The starting design is a 78-residue minibinder that rests mainly through its second and fourth helices on a bacterial type II toxin-antitoxin system antitoxin of the MqsA family. All structures and binding outcomes described here are computed, not measured.

Target sequence: MECVICKNGTTEQGFVTFTLERKNVIVVFKNVPALVCENCGDFYLTEETTQMLLNKATKTLDKGVEFEIINLKLVA

Starting binder sequence: NNLLKSFLQSLIEFEKSGKISGKRLAQMSINFLLDFAENGSASDEEIEEMEDEIRKKVSHPEIREMGIRVVRIVLRQQ

On binder helix 2, A26, I30, L33 and L34 cover a largely hydrophobic surface that includes target F18, L20, L45, L53, L54 and L61. Binder Q27 and N31 hydrogen-bond to the backbone of a target strand, while D35 and E38 form salt bridges with target R22. On helix 4, binder E62 lies against target V4, and binder R69, I73 and R76 gather around target E47.

The first variant, L34Q with E38N, gives a large predicted loss. Binder L34 originally sits among target R22, L54, A57, T58 and L61, and E38 pairs with target R22 and K23. The variant cannot be placed reliably, so its contacts are unknown, but it gives up both a hydrophobic side chain and a complementary charge.

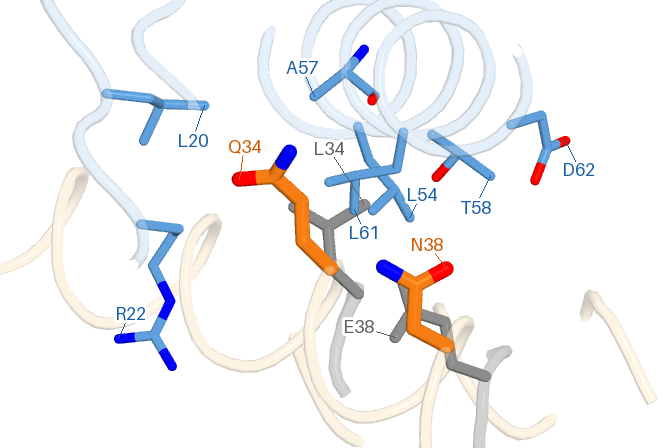
Binder L34Q and E38N near target R22, L54 and L61, with old side chains in gray, new ones in orange and target residues in blue. Here and below, any dashes link polar atoms that lie close in one sampled model; the text follows the consensus of the predictions, so the two can differ.

Combining I30A with L34R is also expected to hurt greatly. Binder I30 had rested on target F18, L20 and L53, and no dependable binding mode emerges for the variant. Alanine plausibly leaves that patch uncovered, while arginine brings a positive charge close to target R22.

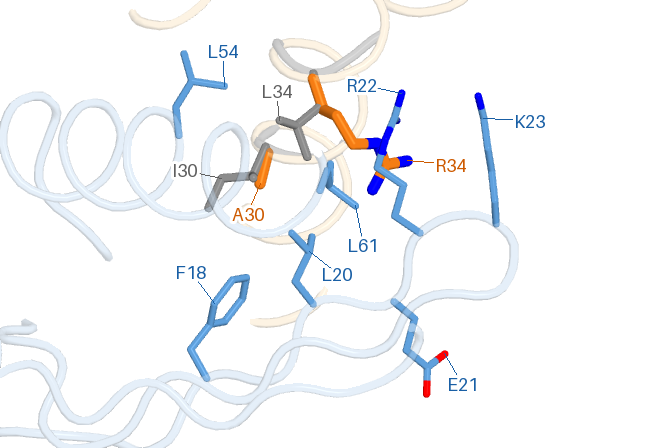
Binder L34R and I30A, laid onto the earlier design's pose, near target F18, L20, R22 and L54.

With I20P and N31Q, predicted affinity is essentially unchanged. Proline keeps the binder loop against target I5. Binder Q31 retains the hydrogen bond to the target E21 backbone, still bonds with R22 and now touches L20, suggesting that the longer amide does much the same job. Neither substitution is retained.

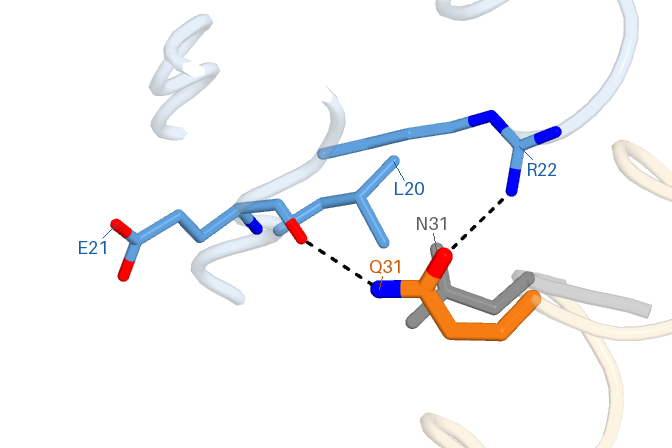
Binder N31Q beside target L20, E21 and R22.

The S21D and L34W variant underperforms badly in silico. Binder position 21 only grazes the target in either form. Tryptophan keeps target R22, A57 and L61 and reaches V25, but loses L54 and T58, and the backbone hydrogen bond between binder N31 and target R22 disappears. The indole may be too bulky to settle where leucine does.

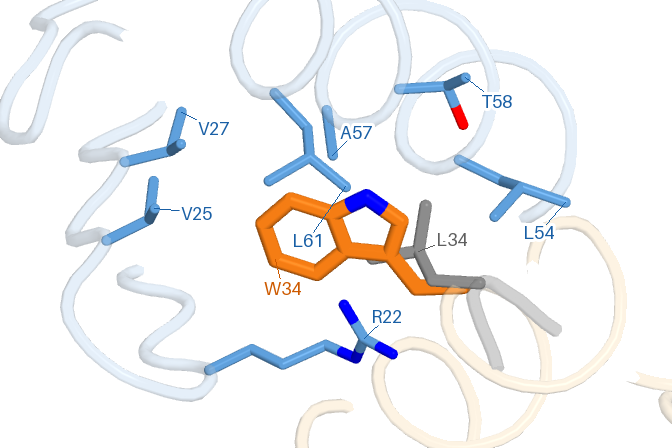
Binder L34W among target R22, V25, L54, A57 and L61.

Predicted affinity falls steeply with L34R and D35G. The variant has no trustworthy placement, but the original binder residues both engage target R22, one by packing and the other by a salt bridge. Removing the acid while adding a cation could turn local attraction into repulsion.

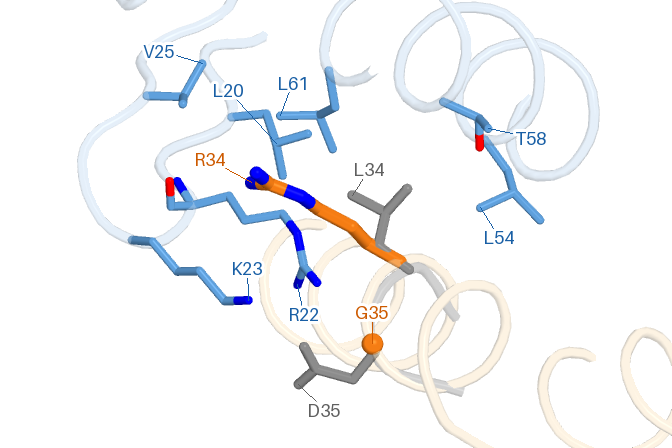
Binder L34R and D35G, superimposed on the earlier design's pose, near target R22, K23 and L54.

L34Y together with I73L produces a predicted loss, though a less severe one. Tyrosine keeps most of the leucine's partners except target A57, whereas binder L73 only brushes target E47 and T50, which isoleucine contacted firmly. Binder N31 also loses its hydrogen bonds to the target strand, and R76 its salt bridge to target E47, so the fit of both helices may suffer.

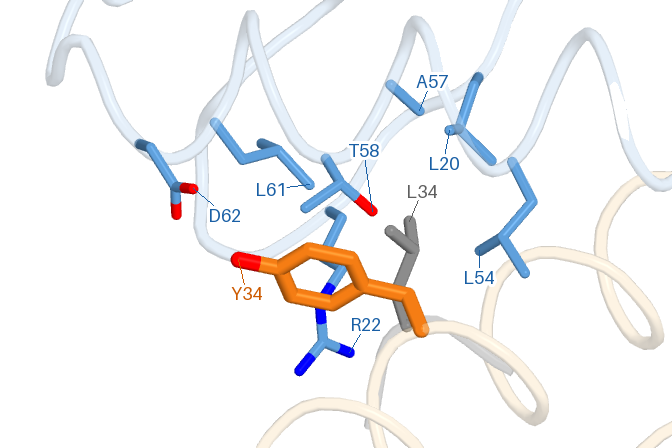
Binder L34Y alongside target R22, L54, T58 and L61.

Q27R with R72W is about neutral in silico. Binder R27 reproduces the glutamine's contact with target F18 and its hydrogen bond to the T19 backbone, while binder position 72 stays marginal to target E47. The hydrogen bonds of binder N31 drop out at no evident net cost. The starting design remains the running best.

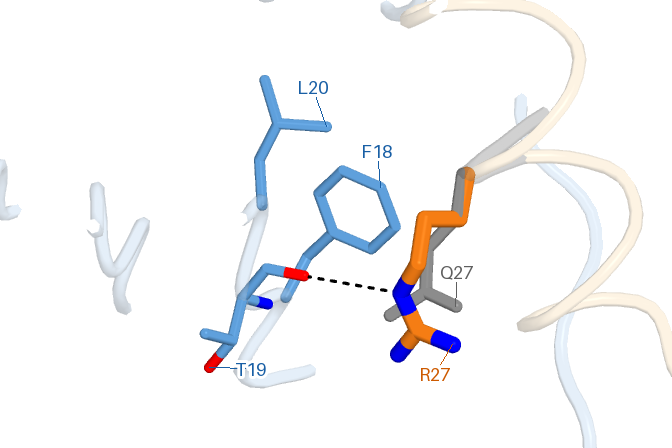
Binder Q27R next to target F18, T19 and L20.

A large predicted loss follows from I30Y with N31Q. The modelled complex is too uncertain to supply new contacts. Since N31Q was tolerated in another pairing, suspicion falls on the tyrosine, whose ring and hydroxyl may not suit the space among target F18, L20 and L53.

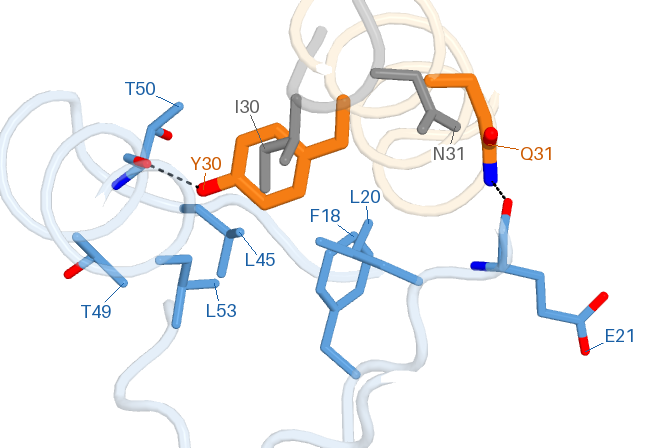
Binder I30Y and N31Q near target F18, L20, E21 and L53.

H60L and E62F leave predicted affinity about where it was. Binder position 60 lets go of target V4, while F62 keeps V4 and adds target Y44. Binder N31 also loses its bond to the target E21 backbone. These changes may offset one another, and the pair is not carried forward.

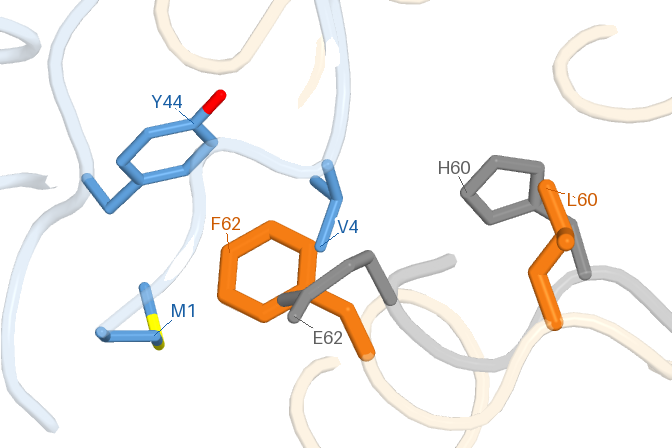
Binder E62F and H60L with target M1, V4 and Y44.

Pairing K23N with I30Y is expected to hurt severely. Binder K23 had contacted target D42 and F43, but the variant finds no reliable orientation for comparison. This second setback with Y30 supports the idea that tyrosine fits poorly against target F18 and L20, although it is never tested alone.

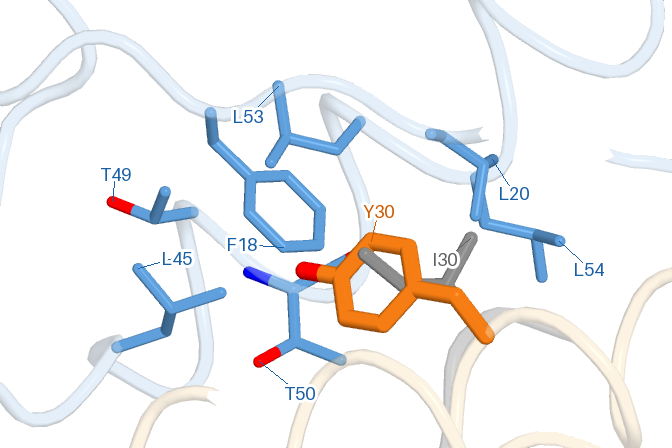
Binder I30Y amid target F18, L20, L45 and L53.

With K23Q and A26G, predicted affinity rises sharply. Binder Q23 gives up the backbone hydrogen bond to target D42 but keeps F43, spreads over F18 and T19, and bonds to the T19 backbone. Binder G26 only skims target F18 and L45, against which alanine had packed. Nearby, binder Q27 shifts its hydrogen bond from the target T19 backbone to that of E21, and N31 gains a bond to target R22. Removing the methyl group may let the helix and its amides settle along the strand, but the two effects cannot be separated. This variant becomes the running best.

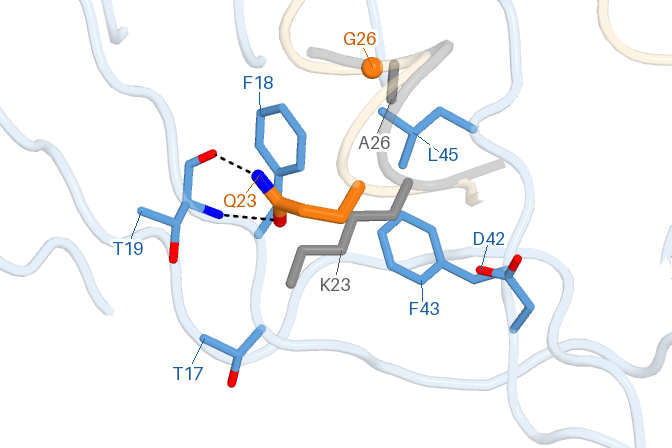
Binder K23Q and A26G beside target F18, T19, F43 and L45.

Against that new running best, R72K with I73R gives a heavy predicted loss. Binder R72 forms a salt bridge with target E47 in this background, whereas lysine makes no lasting contact. Binder R73 replaces packing against target E47, T50 and Q51 with hydrogen bonds to Q51 and the E47 backbone, and binder M66 loses target T50. The new polar bonds apparently do not repay the lost packing and charge pairing.

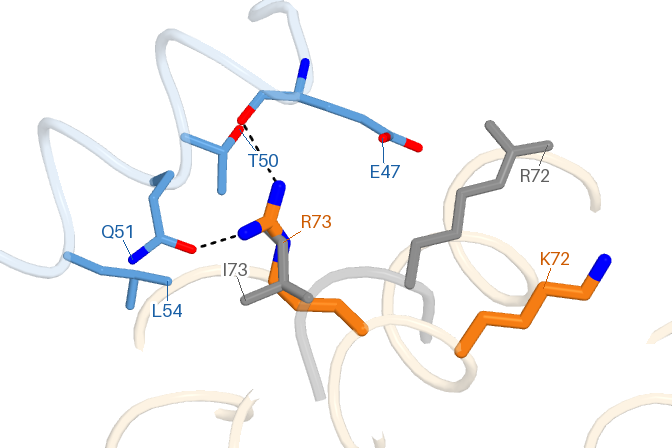
Binder I73R and R72K facing target E47, T50 and Q51.

G26S with L34Q underperforms the running best by a wide margin in silico. Serine restores packing with target F18 and L45, while glutamine hydrogen-bonds to target R22 and keeps L54 but loses L61. Binder Q23 and Q27 stop packing against target T19 and E21, respectively. Added bulk at binder position 26, polarity at 34, or both could be responsible.

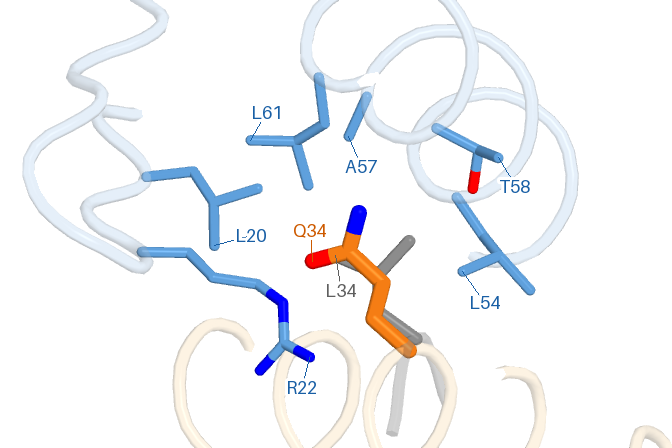
Binder L34Q near target R22, L54 and L61.

Predicted affinity drops markedly with L33W and H60Q. Tryptophan finds no partner beyond target L54, which leucine already contacts, and glutamine keeps only a faint touch on target V4. Binder Q23 loses target F43, and Q27 returns from target E21 to F18 and T19, hinting that helix 2 is nudged out of its seat.

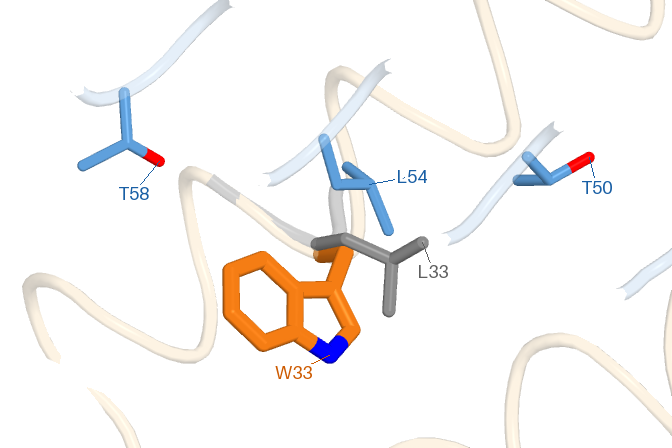
Binder L33W opposite target T50, L54 and T58.

E62K with R69I brings a large predicted gain. Binder E62 had touched target V4 and Y44; lysine lies against I5 and Y44, forms a salt bridge with target D42 and hydrogen-bonds to the F43 backbone. Binder I69 forgoes the arginine's bond to the target L45 backbone but extends its packing from E47 to T46 and T50. Better charge matching and broader packing may both contribute, despite lost contacts of binder I30 with target L53 and binder I73 with target E47. Both substitutions join the running best.

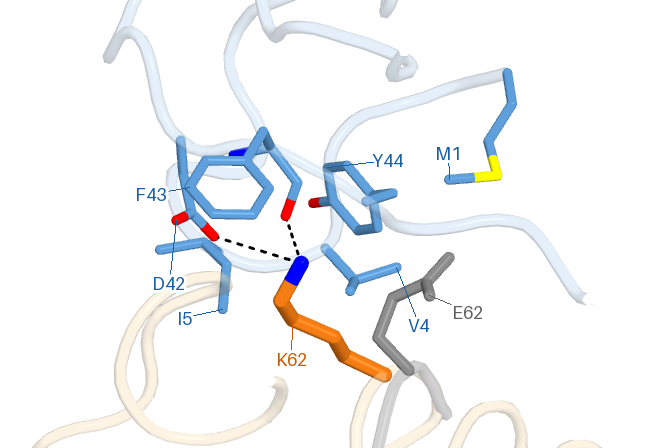
Binder E62K near target I5, D42, F43 and Y44.

Adding Q23N and L34F is expected to hurt. The shorter binder N23 keeps its hydrogen bond to the target T19 backbone but no longer packs against that residue. Phenylalanine adds target A57 and T58 to the leucine's partners, and binder I30 regains target L53, so the contacts do not readily explain the loss. The running best stands.

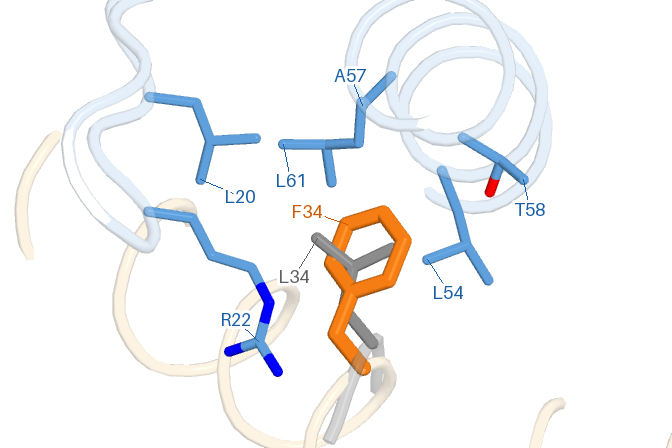
Binder L34F among target R22, L54, A57, T58 and L61.

The best design overall carries K23Q, A26G, E62K and R69I. It far outperforms the starting design in silico, and its interface is modelled with confidence.

Final binder sequence: NNLLKSFLQSLIEFEKSGKISGQRLGQMSINFLLDFAENGSASDEEIEEMEDEIRKKVSHPKIREMGIIVVRIVLRQQ

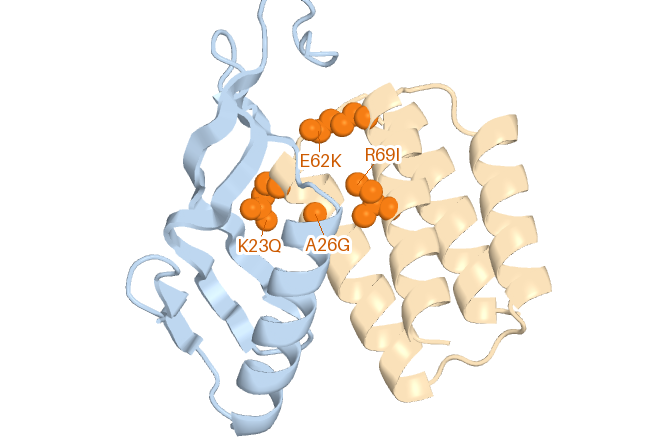
The whole final complex, with the target in pale blue, the binder in pale orange and side chains that differ from the start as orange spheres.

For this target, the predictions favor medium-sized aliphatic side chains at the center of binder helix 2: I30, L33 and L34, covering target F18, L20, L54 and L61. Beside them, binder amides at 23, 27 and 31 hydrogen-bond along the target strand from T19 to R22, with Q23 favored in combination with glycine at 26. The acids at binder 35 and 38 pair with target R22. On helix 4, the preferred combination is lysine at 62, reaching target D42, and isoleucine at 69, against target T46, E47 and T50. Binder M66 and I73 add packing at target T50, and binder R72 and R76 pair with target E47. Binder positions 20, 27 and 31 appear to accept replacements that preserve their contacts.

The predictions disfavor variants with polar, charged or aromatic residues at binder position 34, alanine or tyrosine at 30, and the pairs L33W with H60Q and R72K with I73R. Because every substitution is tested with a partner, these preferences remain inferences, and the most consistently supported is to keep leucine at binder position 34.